The target is a carrier domain-containing protein from Planctomycetia.

Target sequence: MRTTDELLEALGNVVRQTFPDRDFPDSVDLDTRAFGDLGLASIDLVVLAERLDAHFGRRLPFGVFLKGLRDRGAEDLSLGDLVAFLQQHAG

Starting minibinder sequence: SFLDFFEELEEFLEEILEEGLSEEEIEKEIEKKARKYAKEYVKYRRKRRGKKEEETEEEIEKIIESLVSFLSRLFKELLEILKKKKKKNQ

Predicted starting complex, target first:
């Protein structure tokens, strides 16, 4: 079982590994926004999700995650949203 | 942007549900759409990297096939979610 801090560190590492040619902040936190702070595009999130499946070695239900964001009209997501999702489905 | 991407995808999936396609036809349409997005991602990625050395054709093919596999699974998941909501709302 992984802690929130461990999942955030893993997520940050996967982001940097997935997009090695981009300038990301040296550190990230649960409030870091994917679009607003990291400058990701929608298709970048899809690629990140694919890499998270590979990292955790399982098929994570990203369809449910994304539909939930869409249903509440979210304009962005935080790394905290992803960590909570990973806590629930990757453990 | 984020909402535009998912709005377009939902419209595509809702059209699929309305067309009365067989399961085989649905799978083919989903794979075709997934491949279109994967190719657009490769173009986007190359523009963003701009002046970097080009990836080999084999490396690009592996990126595309990996994304097609993931996207096809994601789109099928989303289609099932929409199918259930459509039945419930009727």
């Amino acid at each position: 079982m992984r802690t929130t801090d461990e999942l955030l560190e893993a997520l940050g590492n996967v982001v940097r590994q997935t997009f090695p040619d981009r300038d990301f902040p040296d550190s990230v936190d649960l409030d870091t926004r994917a679009f607003g702070d990291l400058g990701l595009a929608s298709i970048d999130l899809v690629v990140l999700a694919e890499r998270l499946d590979a990292h955790f070695g399982r098929r994570l239900p990203f369809g449910v995650f994304l539909k939930g964001l869409r249903d509440r009209g979210a304009e962005d997501l935080s790394l905290g949203d992803l960590v909570a999702f990973l806590q629930q489905h990757a453990g | 942007s984020f909402l535009d991407f998912f709005e377009e995808l939902e419209e595509f999936l809702e059209e699929i549900l309305e067309e009365g396609l067989s399961e085989e036809e649905i799978e083919k349409e989903i794979e075709k759409k997934a491949r279109k997005y994967a190719k657009e991602y490769v173009k986007y990625r190359r523009k963003r990297r701009g002046k970097k050395e080009e990836e080999t054709e084999e490396e690009i093919e592996k990126i595309i096939e990996s994304l097609v596999s993931f996207l096809s699974r994601l789109f099928k998941e989303l289609l099932e979610i929409l199918k259930k909501k459509k039945k419930k709302n009727q």

All structures and effects on binding here are computed predictions, presumably sensible estimates, and none has been measured.

## Variant 1: positions 3, 5 and 70

What happens when the binder changes leucine 3 to valine, phenylalanine 5 to leucine and phenylalanine 70 to aspartate?

Result: The variant ranks far lower than the starting design, which remains the incumbent, the best design so far. In the binder's third helix, Phe70 lies against target Val46, Ala49, Glu50, Asp53 and Phe62. Aspartate keeps only Glu50, placing negative charge beside negative charge. In the first helix, Leu5 loses target Val46, while Val3 meets target Glu75. Lost packing and repulsion at position 70 are plausible causes, though the changes are not separated.

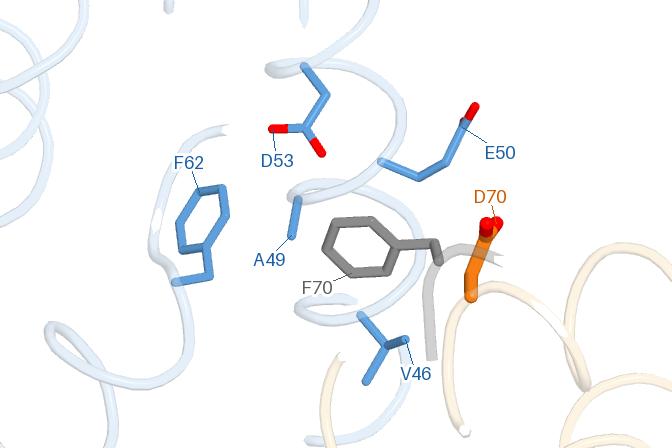
Binder phenylalanine 70 to aspartate, with the old side chain in gray, the new one in orange, and target Val46, Glu50, Asp53 and Phe62 in blue. Each close-up shows one of several predicted models, with close polar atoms joined by dashes; a bond that most other predictions lack is treated as absent in the text.

## Variant 2: position 70

How does the binder fare with phenylalanine 70 to leucine alone?

Result: Predicted binding is weaker, and the change is dropped. Leucine touches target Glu50 but no longer covers Val46, Ala49, Asp53 or Phe62, and binder Ser66 loses its hydrogen bond to Glu50. Being hydrophobic seems insufficient here: this patch appears to need the breadth of the ring.

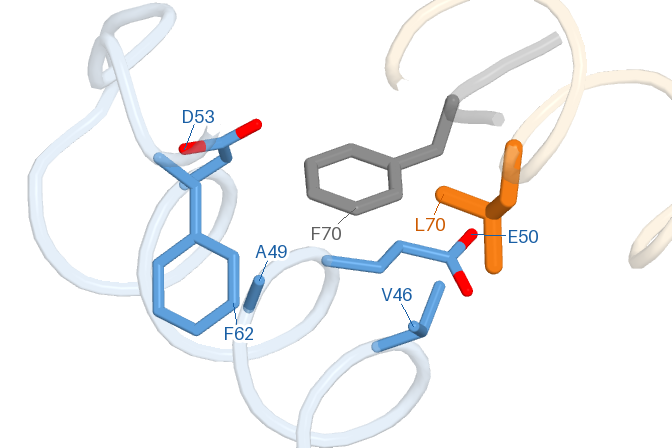
Binder phenylalanine 70 to leucine, beside target Val46, Ala49, Glu50, Asp53 and Phe62.

## Variant 3: positions 70 and 78

What about changing binder phenylalanine 70 to tyrosine and leucine 78 to arginine?

Result: This pair ranks far lower and is discarded. The prediction cannot place the binder reliably, so there are no new contacts to interpret. Tyrosine adds a hydroxyl to a closely packed ring, and arginine puts a long, charged side chain where Leu78 rests on target Gly63. Either could be responsible.

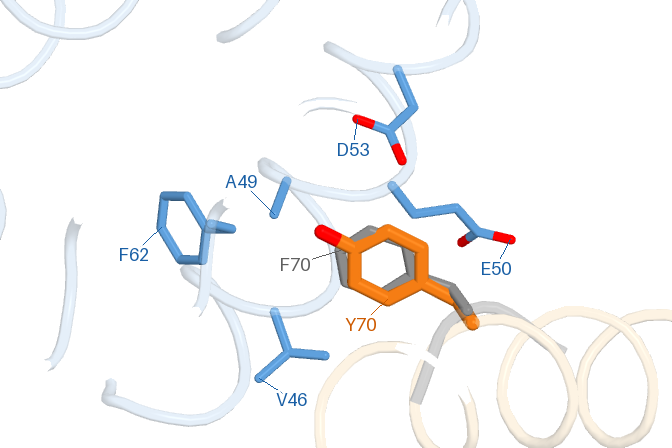
Binder phenylalanine 70 to tyrosine, with target Val46, Glu50, Asp53 and Phe62.

## Variant 4: positions 6 and 7

In the binder's first helix, what follows from phenylalanine 6 to tyrosine and glutamate 7 to leucine?

Result: The ranking is about the same, so the starting design stays. Tyr6 keeps the contact with target Leu66 and adds Lys67 and Arg70, and Leu7 settles against that same arginine. Meanwhile, binder Phe2 loses target Leu45. Added contacts do not necessarily bring stronger predicted binding.

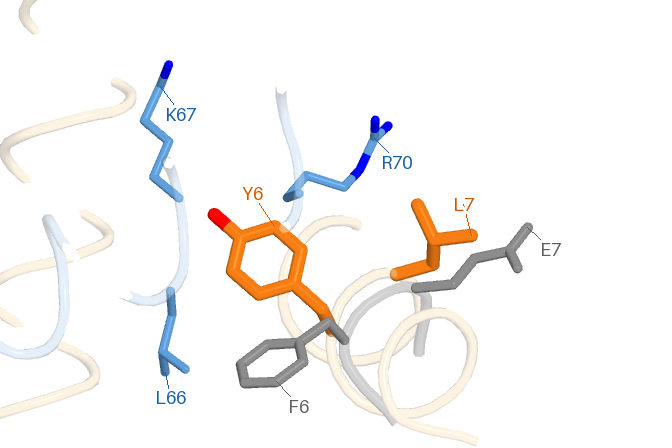
Binder phenylalanine 6 to tyrosine and glutamate 7 to leucine, near target Leu66, Lys67 and Arg70.

## Variant 5: position 6

What is the effect of changing binder phenylalanine 6 to leucine?

Result: The change is predicted to improve binding, and this variant becomes the incumbent. Leu6 retains target Leu66 and also lies against Arg70. Nearby, binder Phe2 gains target Ser42 and binder Leu3 gains target Ala74. The smaller hydrophobic side chain may let the first helix sit more comfortably on the target.

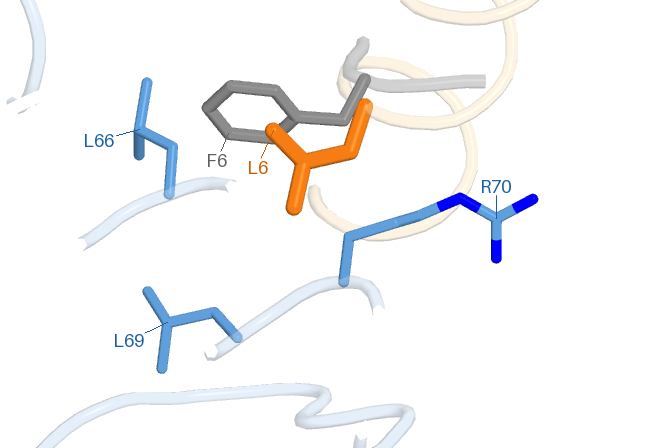
Binder phenylalanine 6 to leucine, facing target Leu66, Leu69 and Arg70.

## Variant 6: positions 2 and 3

With Leu6 in place, how does the binder respond to phenylalanine 2 to leucine and leucine 3 to glutamine?

Result: It ranks higher, and both changes are carried forward. Leu2 keeps target Phe35 but trades Ser42, Leu45 and Leu69 for the loop residues Ala74, Glu75 and Asp76. Where Leu3 only rested on that loop, Gln3 forms hydrogen bonds to target Arg70 and to the backbone of Leu69 and Ala74. An amide suits exposed backbone at the end of a helix, but neither change can be credited alone.

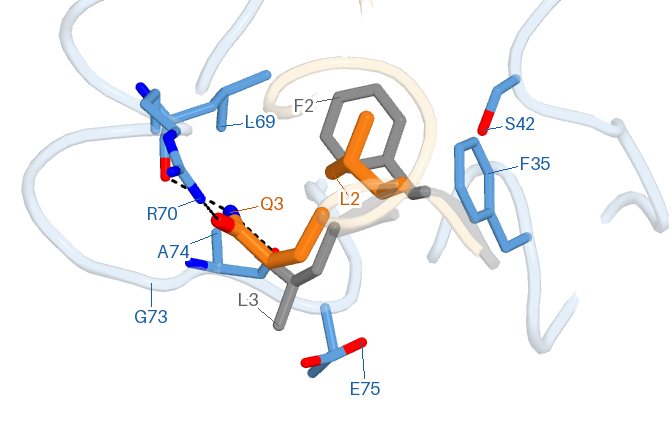
Binder phenylalanine 2 to leucine and leucine 3 to glutamine, with target Phe35, Leu69, Arg70, Ala74 and Glu75.

## Variant 7: position 66

What does serine 66 to arginine do in the binder's third helix?

Result: Predicted binding is essentially unchanged, and the incumbent stays. Serine's hydrogen bond to target Glu50 gives way to a salt bridge and packing with the same residue. The new arginine also approaches target Arg51, whose positive charge may offset the attraction.

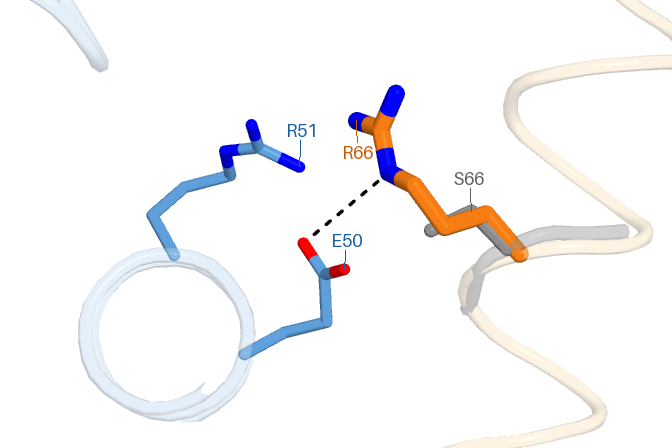
Binder serine 66 to arginine, beside target Glu50 and Arg51.

## Variant 8: positions 66 and 77

What if binder serine 66 to arginine comes with glutamate 77 to glutamine?

Result: The pair ranks about level with the incumbent and is not kept. Arg66 again sits near both Glu50 and Arg51 of the target. Like glutamate, Gln77 rests on target Pro61 and Gly63 and bonds to the Gly63 backbone. It adds a hydrogen bond to the backbone of target Phe62, without evident benefit.

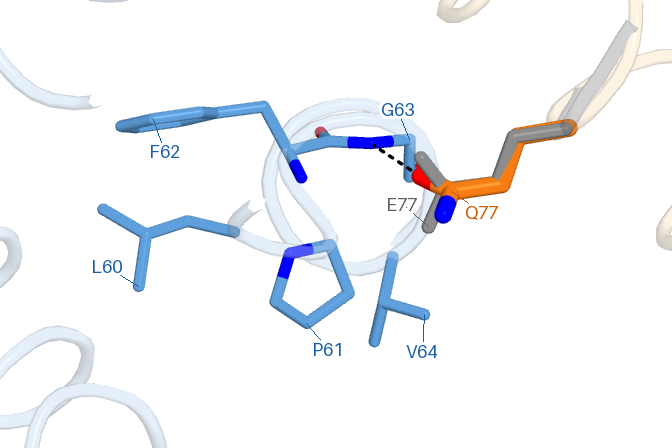
Binder glutamate 77 to glutamine, with target Pro61, Phe62 and Gly63.

## Variant 9: position 77

How does binder glutamate 77 to glutamine behave by itself?

Result: The ranking hardly moves, so glutamate stays. The added hydrogen bond to the target's Phe62 backbone reappears, while binder Lys85 loses its salt bridge to target Asp71. A negative charge at position 77 appears dispensable.

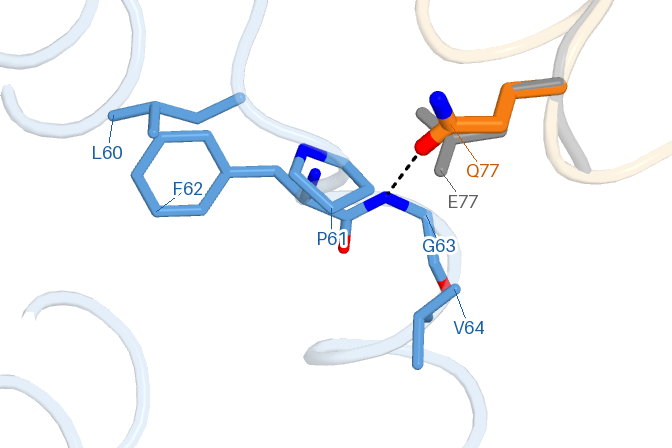
Binder glutamate 77 to glutamine, alongside the target stretch from Leu60 to Val64.

## Variant 10: positions 44, 66 and 78

What comes of combining tyrosine 44 to leucine, serine 66 to arginine and leucine 78 to isoleucine in the binder?

Result: Predicted binding is stronger, and all three changes enter the incumbent. In the second helix, Leu44 largely gives up tyrosine's packing on target Ile43 and Asp44, along with its hydrogen bond to Asp44. Binder Arg48 now forms a salt bridge with that aspartate. Arg66 pairs with target Glu50, and Ile78 keeps the contact with target Gly63.

Since Arg66 alone makes little difference, the gain may come from position 44, position 78 or the combination. Removing the tyrosine could free the aspartate for a charged partner, but no variant isolates this.

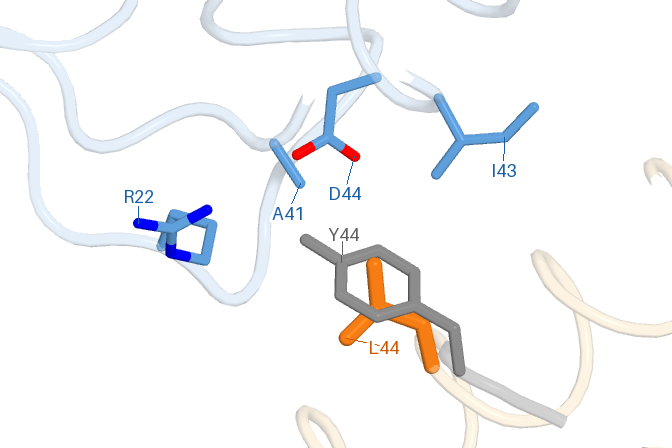
Binder tyrosine 44 to leucine, near target Arg22, Ala41, Ile43 and Asp44.

## Variant 11: positions 3 and 78

Where does the binder rank after glutamine 3 to valine and isoleucine 78 to methionine?

Result: It ranks about the same, and neither change is adopted. Val3 touches target Glu75 but cannot make glutamine's hydrogen bonds. Met78 extends from target Gly63 to Leu66, and binder Lys85 regains target Asp71. Gains may balance losses, or the Gln3 bonds may matter less than their appearance suggests.

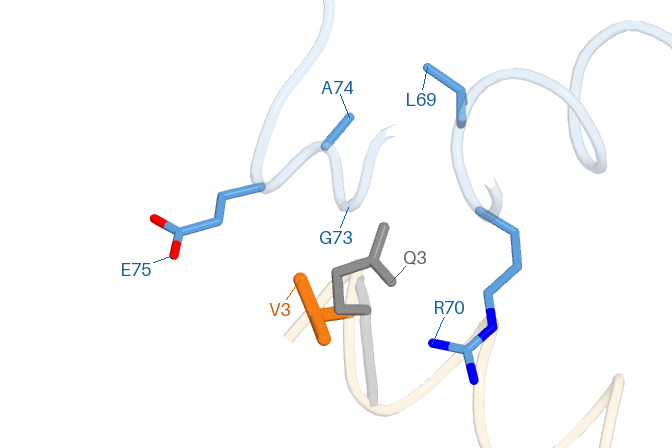
Binder glutamine 3 to valine, with target Leu69, Arg70, Ala74 and Glu75.

## Variant 12: positions 2, 48 and 49

What happens with binder leucine 2 to asparagine, arginine 48 to histidine and arginine 49 to lysine?

Result: Predicted binding is much weaker, and the incumbent holds. Asn2 keeps target Phe35 but loses the loop from Ala74 to Asp76, and neighbouring Gln3 loses its bonds to target Leu69 and Arg70. His48 rests on target Arg22 and lacks the salt bridge to Asp44, whereas Lys49 preserves the bridge to target Asp21. Positions 2 and 48 are the likelier causes, in unknown proportion.

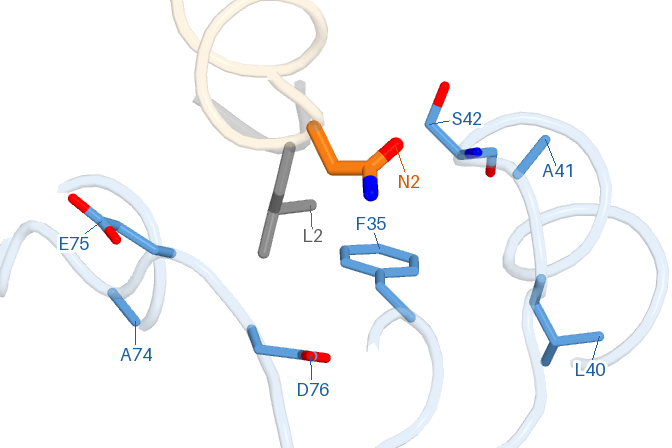
Binder leucine 2 to asparagine, among target Phe35, Ser42, Ala74, Glu75 and Asp76.

## Variant 13: position 2

How does changing only binder leucine 2 to phenylalanine compare?

Result: Predicted binding is about equal, and Leu2 stays. The ring keeps target Phe35 and Glu75 while exchanging Ala74 and Asp76 for Ser42, Leu45 and Leu69. This site seems to accept either hydrophobic side chain, each using a somewhat different surface.

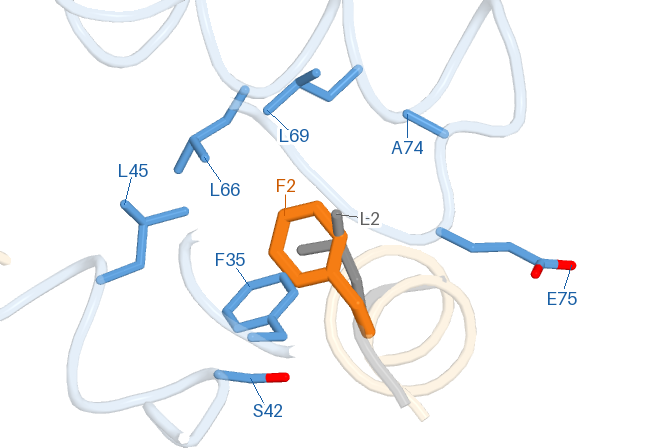
Binder leucine 2 to phenylalanine, with target Phe35, Ser42, Leu45, Leu69 and Glu75.

## Variant 14: positions 41 and 77

What follows from binder tyrosine 41 to serine and glutamate 77 to methionine?

Result: The variant ranks alongside the incumbent and does not replace it. Ser41 scarcely reaches target Ile43 and Val47, which tyrosine covers. Met77 still lies on target Pro61 and Gly63, without the backbone hydrogen bond. Neither the ring nor that bond appears essential.

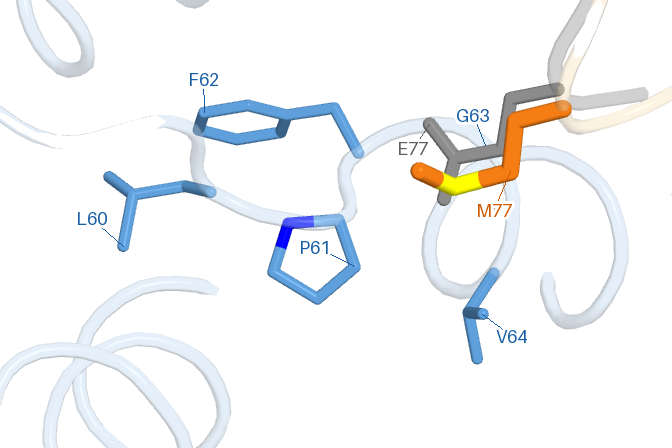
Binder glutamate 77 to methionine, beside target Pro61, Phe62 and Gly63.

## Variant 15: position 6

What is the effect of binder leucine 6 to glutamine?

Result: The change is predicted to impair binding and is dropped. In the incumbent, Leu6 nestles against target Leu66, Leu69 and Arg70. Glutamine keeps Arg70 and bonds to the Leu66 backbone, but loses the packing on the leucines. Binder Leu2 and Gln3 also lose contacts. A hydrogen bond seems a poor exchange for nonpolar contact here.

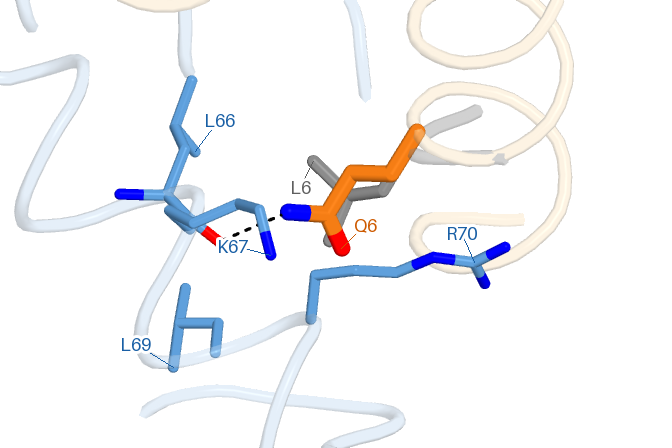
Binder leucine 6 to glutamine, facing target Leu66, Lys67, Leu69 and Arg70.

## Variant 16: positions 2 and 6

How does the binder fare with leucine 2 to isoleucine and leucine 6 to phenylalanine?

Result: It ranks lower, so both leucines remain. Ile2 keeps target Phe35 and Glu75, gains Ser42, and loses Ala74 and Asp76. Phe6 touches the same target residues as Leu6, so its contacts do not explain the drop. The outcome agrees with the preference for leucine in variant 5, although Ile2 may contribute.

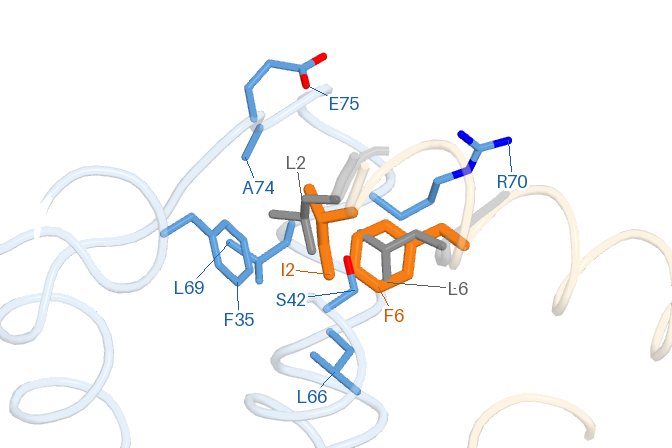
Binder leucine 2 to isoleucine and leucine 6 to phenylalanine, with target Phe35, Ser42, Leu66, Leu69 and Arg70.

## Variant 17: positions 2 and 6

What about binder leucine 2 to glutamine and leucine 6 to glutamate?

Result: Predicted binding is weaker, and the pair is set aside. Gln2 stays on target Phe35 and bonds to Ser42, but leaves the loop around Glu75. Glu6 bonds to the backbone of target Arg70 while losing Leu66 and Leu69. Polar groups again seem unable to make up for lost hydrophobic packing.

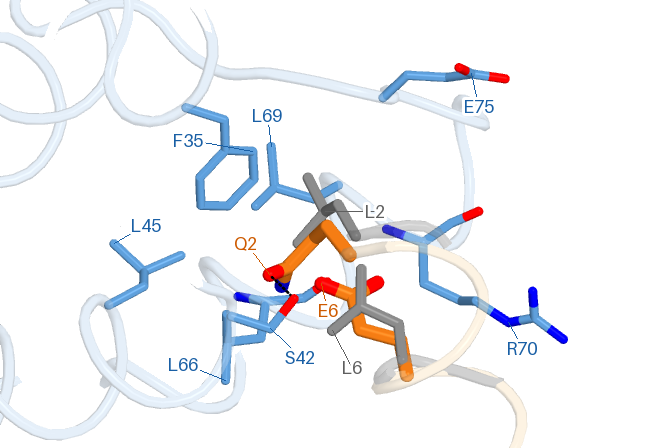
Binder leucine 2 to glutamine and leucine 6 to glutamate, near target Phe35, Ser42, Leu66, Leu69 and Arg70.

## Variant 18: positions 10, 41 and 52

What do glutamate 10 to arginine, tyrosine 41 to glutamine and lysine 52 to alanine do to the binder?

Result: Together they are predicted to impair binding, and none is kept. Glu10 forms salt bridges with target Lys67 and Arg70, whereas Arg10 brings a like charge up to Arg70. In a binder loop, Ala52 loses lysine's bridge to target Asp21. Gln41 retains target Ile43 and Val47 and adds a hydrogen bond to Asp44. Poorer charge matching is a reasonable explanation, though no change is isolated.

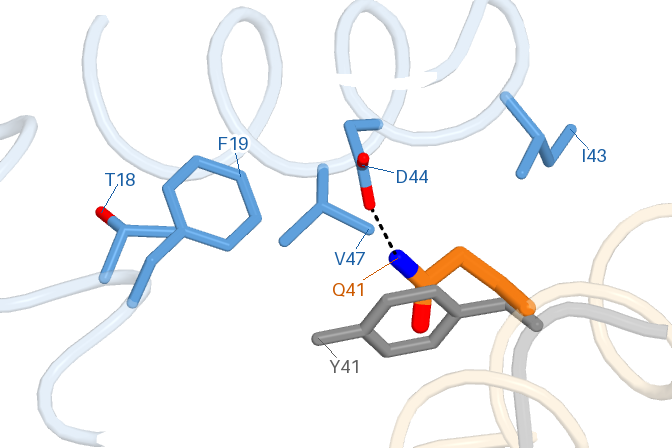
Binder tyrosine 41 to glutamine, with target Ile43, Asp44 and Val47.

## Variant 19: positions 2, 7 and 66

Where do leucine 2 to phenylalanine, glutamate 7 to lysine and arginine 66 to serine leave the binder?

Result: The ranking is about unchanged, and the incumbent stays. Phe2 shifts from the target loop to Ser42, Leu45 and Leu69, keeping Phe35. Lys7 lies against target Arg70 as glutamate does, despite the reversed charge. Ser66 replaces the salt bridge to target Glu50 with a hydrogen bond, consistent with the tolerance seen in variant 7.

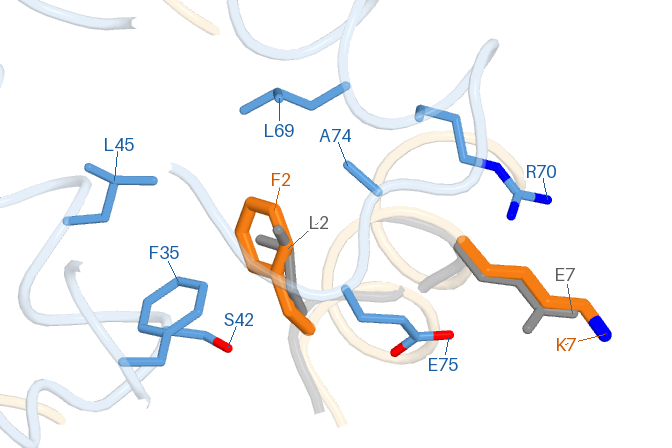
Binder leucine 2 to phenylalanine and glutamate 7 to lysine, with target Phe35, Leu45, Leu69 and Arg70.

## The best design

Variant 10 is the best overall. It ranks far higher than the start, and its interface is predicted with confidence. It carries phenylalanine 2 to leucine, leucine 3 to glutamine, phenylalanine 6 to leucine, tyrosine 44 to leucine, serine 66 to arginine and leucine 78 to isoleucine.

Final sequence: SLQDFLEELEEFLEEILEEGLSEEEIEKEIEKKARKYAKEYVKLRRKRRGKKEEETEEEIEKIIERLVSFLSRLFKEILEILKKKKKKNQ

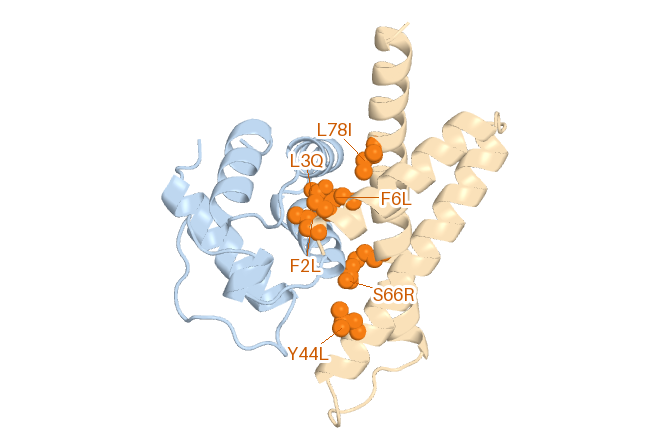
The whole final complex, with the target in pale blue, the binder in pale orange and side chains that differ from the start as orange spheres.

## What this target wants

The predictions favor hydrophobic side chains of the appropriate size on the binder's first and third helices. The clearest cases are phenylalanine at position 70, spread over target Val46, Ala49, Glu50 and Asp53, and leucine at position 6, against target Leu66, Leu69 and Arg70. Binder position 2 takes leucine or phenylalanine against target Phe35. Position 78, over target Gly63, holds leucine, isoleucine or methionine in designs that rank well.

Around this core, the favored designs match the target's charges: binder Glu10 faces target Lys67 and Arg70, binder Arg48 faces target Asp44, and binder Arg49 and Lys52 face target Asp21. The evidence for these pairs comes only from combined changes. Binder Gln3 offers hydrogen bonds to the target backbone but may be replaceable, and positions 7, 41, 66 and 77 appear tolerant.

The predictions argue against leucine at binder position 70 and against glutamine or phenylalanine at position 6. With less certainty, they also disfavor aspartate at 70, tyrosine at 70 together with arginine at 78, glutamate at 6, polar residues at 2, and breaking the charge pairs at 10, 48 and 52. On this target, they favor preserving well-fitted hydrophobic packing over trading it for hydrogen bonds.